The binder covers a largely helical patch on an NlpC/P60 family protein from Neisseriaceae. Aromatic side chains fill the middle of this surface, and polar and charged groups, some from neighboring strands and loops, line its rim.

Target sequence: MRILSTAIFLTLALTLSACSSKPKTAPKASQTTSSRAKISIPDHPNTRQEVWFQAFSLVGTPYRYGGSDRNGFDCSGMVQYVYQQATQTALPRTARDIAASSHNISKTQLKSGDLVFFNTGGGTYSHVGIYLGNQEFLHAPSSNGTIRIARLDSPYFAQRFTGARTFMR

Starting binder, a 68-residue minibinder: EEEEEEEEEEDEEDDLQEQVEKQFAKAVKKLRKQMKGANKEEKAEVKKKFIEAYEQLRKYLLENRLKQ

Predicted starting complex, target first:
Amino acid sequence: MRILSTAIFLTLALTLSACSSKPKTAPKASQTTSSRAKISIPDHPNTRQEVWFQAFSLVGTPYRYGGSDRNGFDCSGMVQYVYQQATQTALPRTARDIAASSHNISKTQLKSGDLVFFNTGGGTYSHVGIYLGNQEFLHAPSSNGTIRIARLDSPYFAQRFTGARTFMR
Amino acid sequence: EEEEEEEEEEDEEDDLQEQVEKQFAKAVKKLRKQMKGANKEEKAEVKKKFIEAYEQLRKYLLENRLKQ
Repeated sequence: MRILSTAIFLTLALTLSACSSKPKTAPKASQTTSSRAKISIPDHPNTRQEVWFQAFSLVGTPYRYGGSDRNGFDCSGMVQYVYQQATQTALPRTARDIAASSHNISKTQLKSGDLVFFNTGGGTYSHVGIYLGNQEFLHAPSSNGTIRIARLDSPYFAQRFTGARTFMR
Repeated sequence: EEEEEEEEEEDEEDDLQEQVEKQFAKAVKKLRKQMKGANKEEKAEVKKKFIEAYEQLRKYLLENRLKQ
């Protein structure tokens, strides 16, 4: 029995009502002055939701080596942008430094907004993505040039997984 | 006439997942514009329901692939 219409049903649920009453405000610059300092962001469902939304809104954005804005991203630039937009938190620029500033968690403790790291040839923390839940993560792959969703349980990424980490405490 | 699903079953399923991703990415952008003036609690409820809807769809698609 194939119910592909049920799959499309989810797009109709997006017609939720929302009142416009407040502008987007409150830039809070996060300062990262120590190379090894841990960054902790209060663990609220709203924060994880905003990280999820900021990340997902980037699907289809071009990859650009060294990129960190909407004209194109590399893997760590994408994570840096998402966390700046969602939490006003300034992250370090590289995947390795992002890992060093985050807290280790087990793979089974992953929640949306947490980080997933892989060795794709450049070392233990050579690639980073943002976990979305259900074995899915967002990343900026270098090969095809657009930000997209991949699965943690795919053979390629399962073989290369090196760590789960979080800023949410 | 001819049933298309038997020709490209694997490719069609991958295309469906990609189409879902793109549709939800467009919907995220629209939803954020619609929520621009909403308070934090209203935004959180809308985002929660949206994420749940996406996760249900993705779970359904994965389960149907495995049932084949």

All structures and outcomes here are computed, and none has been checked by experiment.

The binder lays two helices across the target's Trp52, Phe53 and Phe56. Its first helix contributes Phe24, Ala25, Val28 and Leu31, and its second contributes Phe50, Ile51 and Tyr54. Each mutant is made from, and compared with, the working design, meaning the best so far. Substitutions are always in the binder.

## Mutant 1

With Phe24His and Gln56Ile, computed binding goes down sharply. Binder Phe24 packs against target Phe56, while binder Gln56 has no lasting contact. Histidine is smaller and more polar, so it may suit this aromatic neighbor poorly, but the mutant has no reliable pose in which to check.

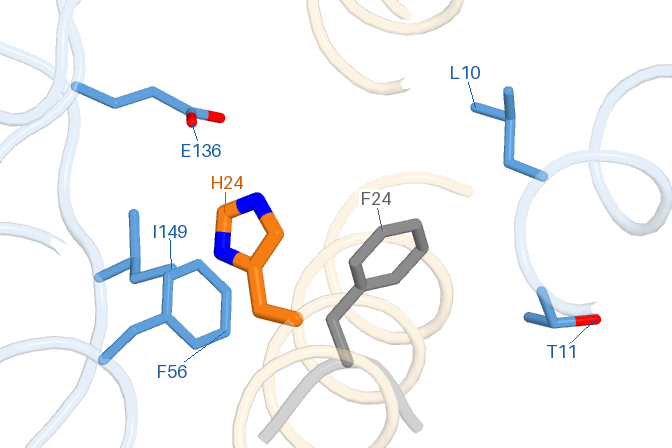
Phe24His on the earlier pose near target Phe56 and Ile149, with the old side chain gray, the new one orange and target residues blue. Only one of the repeated predictions is pictured each time, with dashes for its possible hydrogen bonds; the description keeps to bonds found in a majority of the models.

## Mutant 2

Phe24Ile, Ala38Gly and Asn64Glu give a much lower predicted affinity. The model cannot place this mutant with confidence. Of the three original residues, only Phe24 holds a steady contact, with target Phe56. Isoleucine stays hydrophobic but lacks the flat ring, which suggests that shape matters too.

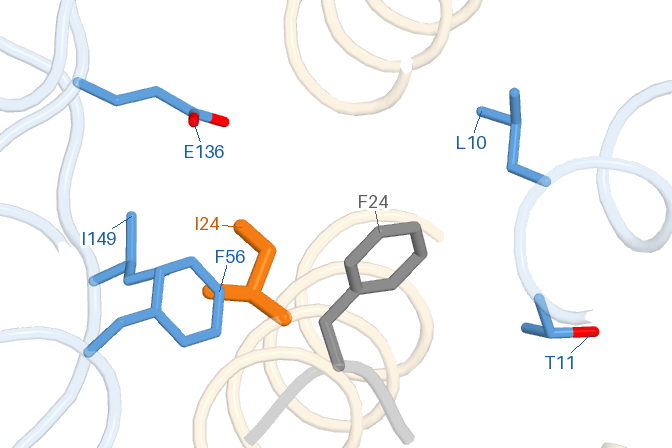
Phe24Ile overlaid on the earlier pose, near target Phe56, Glu136 and Ile149.

## Mutant 3

Lys47Glu alone is computed to be strongly unfavorable. The lysine forms a salt bridge with target Glu50 and rests against target Phe53. Reversing its charge would put two carboxylates together, a likely reason that no dependable pose remains.

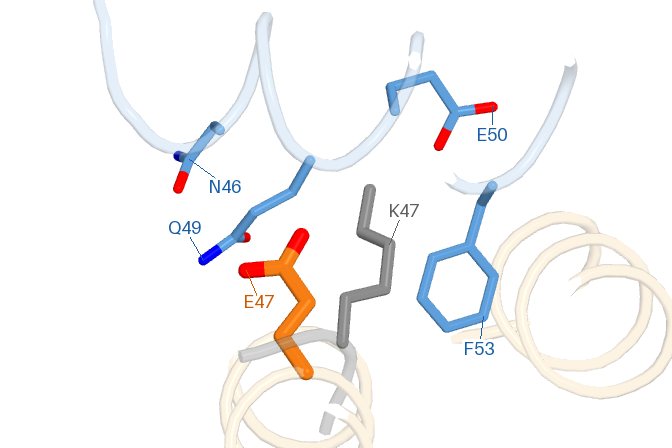
Lys47Glu overlaid on the earlier pose, beside target Gln49, Glu50 and Phe53.

## Mutant 4

Asp11Lys with Arg58Gln is more likely to bind, by the model, and becomes the working design. Binder position 11 stays out of the interface. Arg58 pairs with target Glu136 but also lies near the positive target Arg151. Neutral glutamine only grazes Glu136, the pose shifts, and binder Glu55 gains a hydrogen bond to target Asn134. Relief from repulsion may outweigh the lost salt bridge.

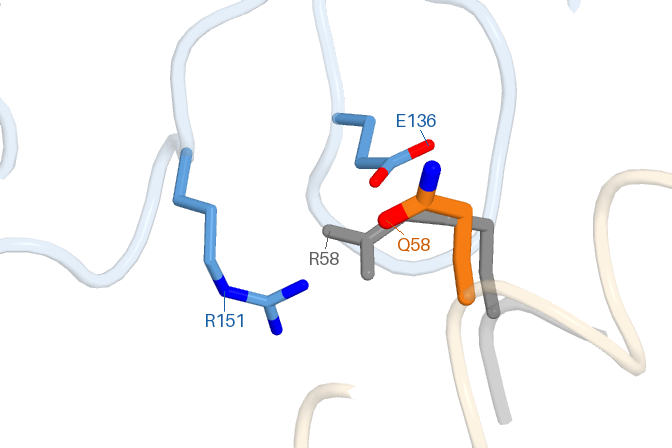
Arg58Gln with target Glu136 and Arg151.

## Mutant 5

Glu2Leu, Glu21Pro and Leu62Met lower computed binding steeply, leaving no trustworthy pose. In the working design, Glu21 packs on target Ile149, Leu62 brushes target Arg151, and Glu2 has no steady partner. Proline lacks the backbone NH that a helix uses for hydrogen bonding, so it may distort the first helix where it meets the target.

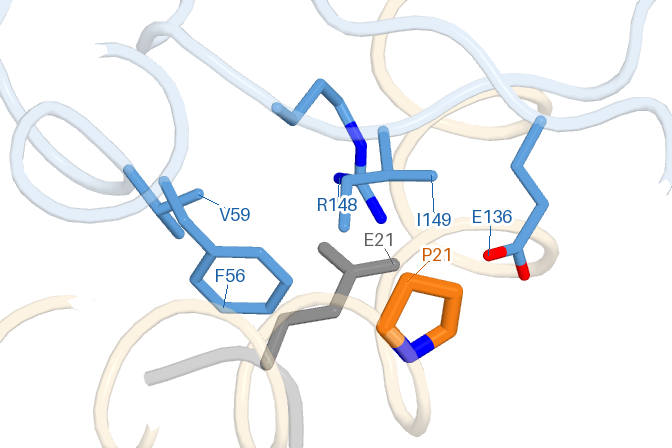
Glu21Pro overlaid on the earlier pose, near target Phe56, Glu136 and Ile149.

## Mutant 6

Predicted affinity is higher with Glu9Ala, Glu10Leu and Gln58Ser, and all three are carried forward. Binder positions 9 and 10 make no steady contact before or after. Ser58 hydrogen-bonds to target Glu136, although binder Glu55 loses its bond to target Asn134. A small hydroxyl plausibly satisfies the carboxylate without bringing positive charge near target Arg151, but the two distant substitutions may also contribute.

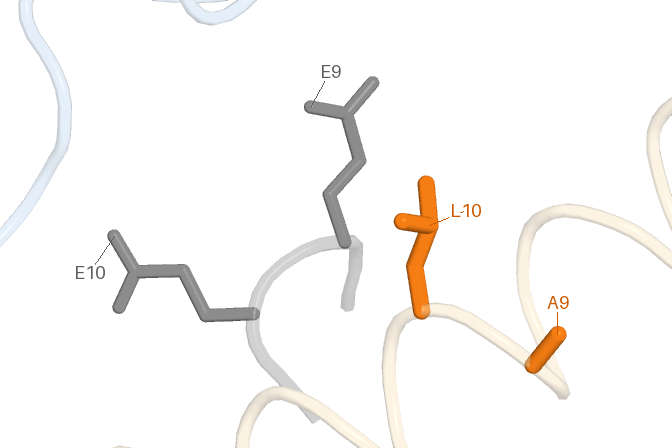
Glu10Leu and Glu9Ala, with the old binder laid onto the new pose and no target residue close enough to draw.

## Mutant 7

Combining Ala25Leu, Arg32Tyr, Ala44Asn and Phe50Trp makes the design far less likely to bind, by the model. All four sites touch the target in the working design: Ala25 meets target Phe56 and Val59, Arg32 pairs with target Glu50, the Ala44 backbone bonds to target Gln49, and Phe50 lies against target Trp52 and Phe53. The added bulk may crowd the interface, though without a credible pose no single site can be blamed.

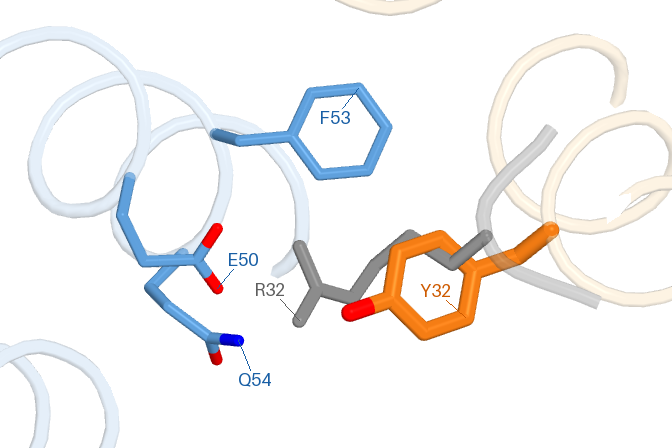
Arg32Tyr near target Glu50, Phe53 and Gln54.

## Mutant 8

Lys29Arg leaves computed binding essentially unchanged and is not kept. The lysine sits near the like-charged target Arg70. Arginine packs on target Ser57 and hydrogen-bonds to its backbone, showing that an added hydrogen bond need not improve a design.

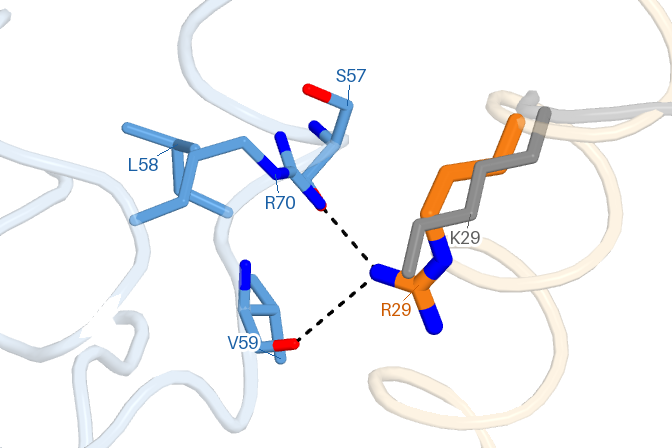
Lys29Arg beside target Ser57, Val59 and Arg70.

## Mutant 9

Together, Glu21Asp, Ala25Ile and Glu55Asp are computed to be unfavorable. Asp21 still touches target Ile149 but now lies near the negative target Glu136. Ile25 keeps the alanine's partners, and Asp55 gains hydrogen bonds to target Asn134. Elsewhere, binder Arg32 leaves target Glu50 for target Ser57, approaching target Arg70, and binder Ala44 and Lys47 lose target Gln49. These losses and the like-charge pairs probably outweigh the gains.

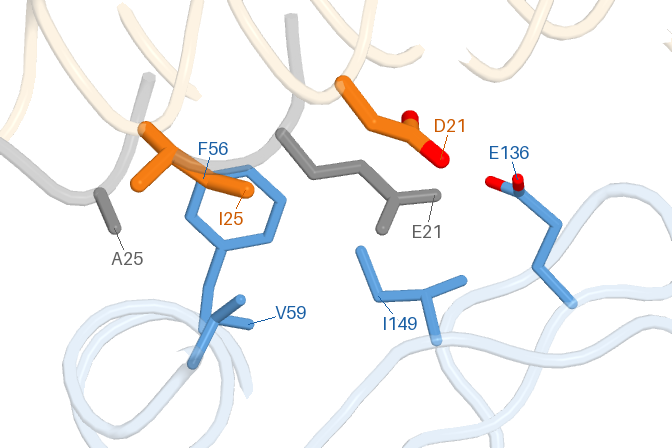
Glu21Asp and Ala25Ile with target Phe56, Val59, Glu136 and Ile149.

## Mutant 10

With Ala25Gly, Arg32Pro and Lys40Arg, predicted affinity stays about level, so the working design stands. Gly25 retains only a light touch on target Phe56, Pro32 gives up the salt bridge to target Glu50, and position 40 still skims target Asn46. The pose shifts, and binder Ile51 loses target Gln49. The contacts do not explain this tolerance, but it suggests that the Arg32 salt bridge is dispensable.

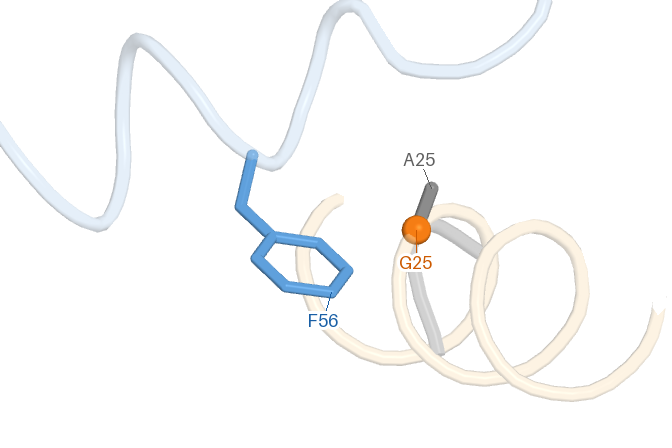
Ala25Gly near target Phe56, with the old binder laid onto the new pose.

## Mutant 11

Computed binding falls a long way with Lys22Pro. The lysine only grazes target Val59, yet the mutant has no convincing pose. The likely cause is the backbone: proline here may bend the stretch carrying binder Phe24 and Ala25. Its tolerance at position 32 shows that the cost depends on location.

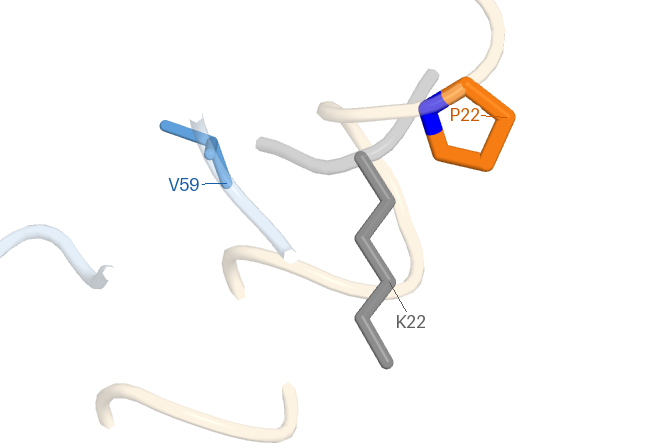
Lys22Pro beside target Val59.

## Mutant 12

The pair Phe24Leu and Glu55Val is computed to be highly unfavorable. Leu24 still packs on target Phe56, and Val55, like the glutamate, scarcely reaches target Asn134. In the shifted pose, binder Asp14 gains a salt bridge to target Arg148 while binder Ala44 loses its backbone bond to target Gln49. Leucine may fill the ring's space poorly, which would agree with the histidine and isoleucine mutants.

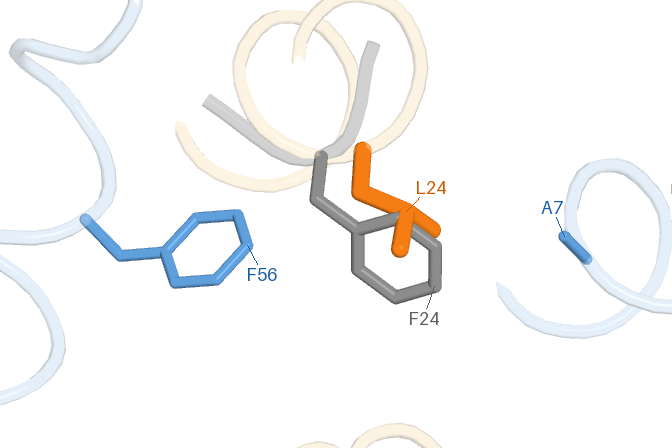
Phe24Leu near target Ala7 and Phe56, with the old binder laid onto the new pose.

## Mutant 13

For Glu21Leu with Tyr54Phe, predicted affinity is far lower, and the pose becomes uncertain. Binder Glu21 packs on target Ile149, while binder Tyr54 packs on target Trp52 and Phe56 and hydrogen-bonds to target Glu136. Phenylalanine keeps the ring but removes the hydroxyl, possibly leaving that carboxylate short of a partner. Leu21 may share the responsibility.

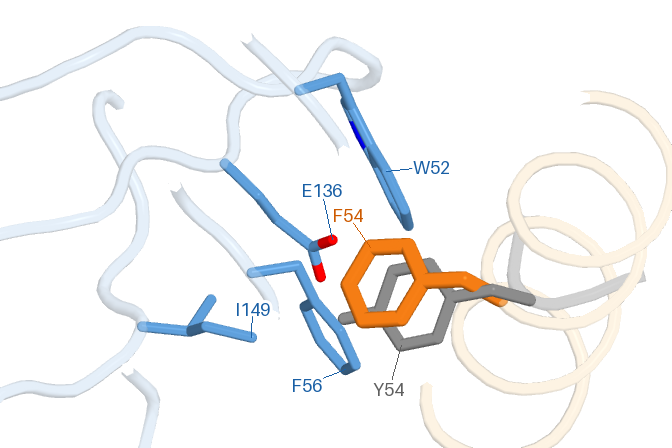
Tyr54Phe among target Trp52, Phe56, Glu136 and Ile149.

## Mutant 14

Arg32Met raises computed binding and joins the working design. The pose shifts as the arginine's salt bridge to target Glu50 gives way to methionine packing on target Phe53. A flexible nonpolar chain against an aromatic ring seems to be worth more here than the ion pair, especially as binder Lys47 already serves Glu50.

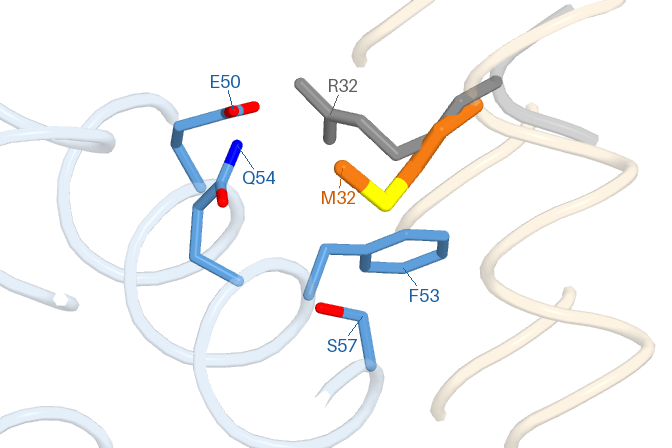
Arg32Met with target Glu50, Phe53, Gln54 and Ser57.

## Mutant 15

Met32Leu, Ile51Phe and Ser58Ala yield a design that is much less likely to bind, by the model. Leu32 keeps target Phe53. Phe51, however, holds only target Trp52, whereas isoleucine also reaches target Gln49 and Phe53, and Ala58 cannot hydrogen-bond to target Glu136. The shifted pose pairs binder Glu18 with target Arg148 but brings binder Glu21 near target Glu136 and binder Arg65 near target Arg151. Poorer packing and repulsion may both contribute.

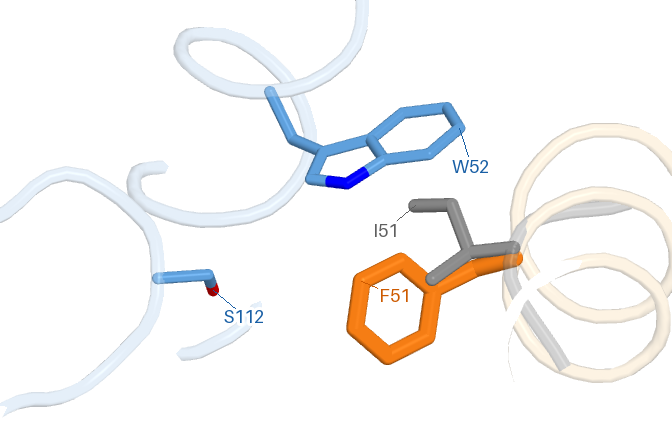
Ile51Phe near target Trp52 and Ser112, with the old binder laid onto the new pose.

## Mutant 16

Glu12Lys, Glu21Gln, Leu62Glu and Asn64Gln are computed to be favorable as a set, and all enter the working design. The pose shifts, with binder positions 12 and 64 still outside the interface. Gln21 keeps the packing on target Ile149 while shedding a negative charge, and Glu62 adds a salt bridge to the packing that leucine makes on target Arg151. Both plausibly suit the local charges, though neither is tested alone.

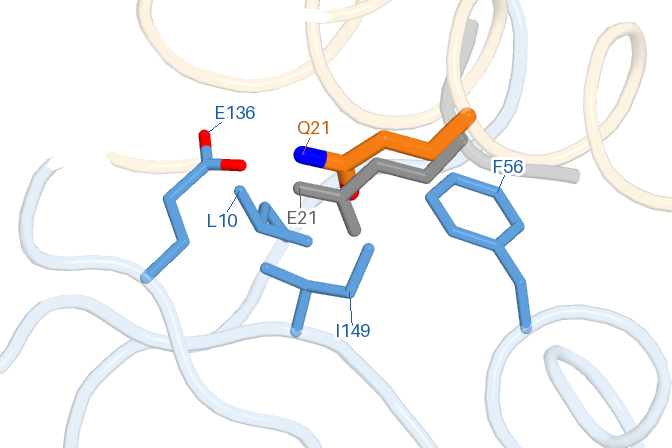
Glu21Gln near target Phe56, Glu136 and Ile149, with the old binder laid onto the new pose.

## Mutant 17

Glu7Lys, Glu13Leu and Lys67Gly make little difference to predicted affinity and are not adopted. The pose moves, but none of these positions has a steady target contact with either residue, which fits the result.

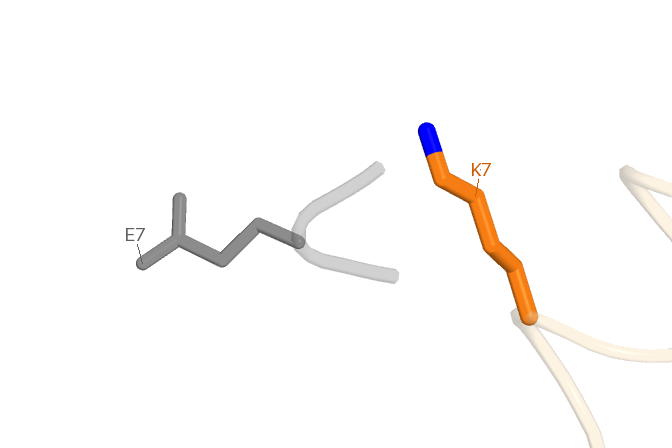
Glu7Lys, with the old binder laid onto the new pose and no target residue near enough to show.

## Mutant 18

With Phe50Leu and Glu55Asp, computed binding drops heavily. The binder takes a different pose, in which Leu50 touches target Phe53 and Phe56 instead of Trp52 and Phe53. The shorter Asp55 loses the glutamate's contact with target Asn134. The ring at binder position 50 may help set the orientation, although the two effects cannot be separated.

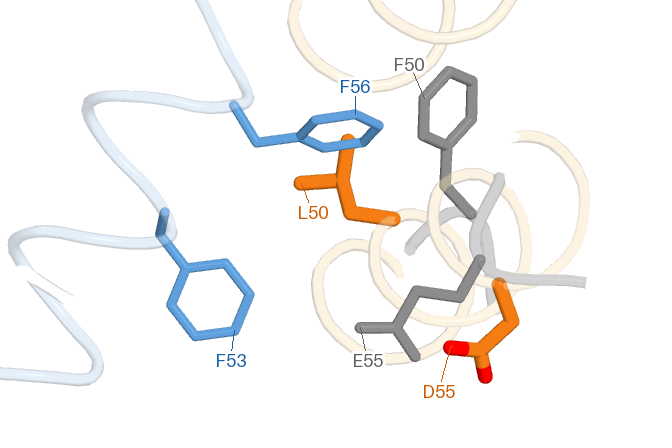
Phe50Leu and Glu55Asp with target Phe53 and Phe56, the old binder laid onto the new pose.

## What this target wants

The best design overall is mutant 16, which includes the substitutions kept from mutants 4, 6 and 14. Its interface is modelled with confidence, and its predicted affinity is far higher than that of the starting binder.

Final binder: EEEEEEEEALKKEDDLQEQVQKQFAKAVKKLMKQMKGANKEEKAEVKKKFIEAYEQLSKYLEEQRLKQ

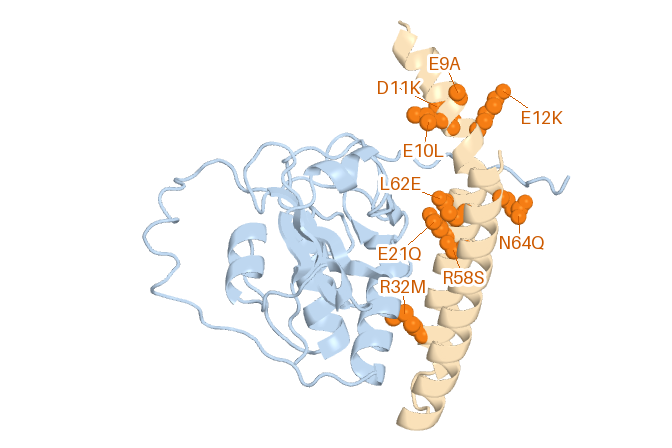
The final complex, with the target pale blue, the binder pale orange and the side chains that differ from the start as orange spheres.

The predictions favor a closely fitted hydrophobic core over target Trp52, Phe53 and Phe56. Binder Phe24, Phe50 and Tyr54 supply the rings, and Ala25, Val28, Leu31 and Ile51 pack around them. Every mutant that replaces one of these rings or Ile51 has much lower computed binding, though always alongside other substitutions. Met32 extends the core onto target Phe53, and its predicted benefit is shown in isolation.

At the rim, the predictions favor matching each target charge in its context. The binder is best served by a positive Lys47 facing target Glu50, hydroxyls from Tyr54 and Ser58 facing target Glu136, a negative Glu62 facing target Arg151, and a neutral Gln21 against target Ile149. Of these, only Lys47 is tested by a single substitution.

The predictions argue against acid at binder position 47, proline around positions 21 and 22, enlarging several core side chains at once, and like charges near target Glu136 or Arg151.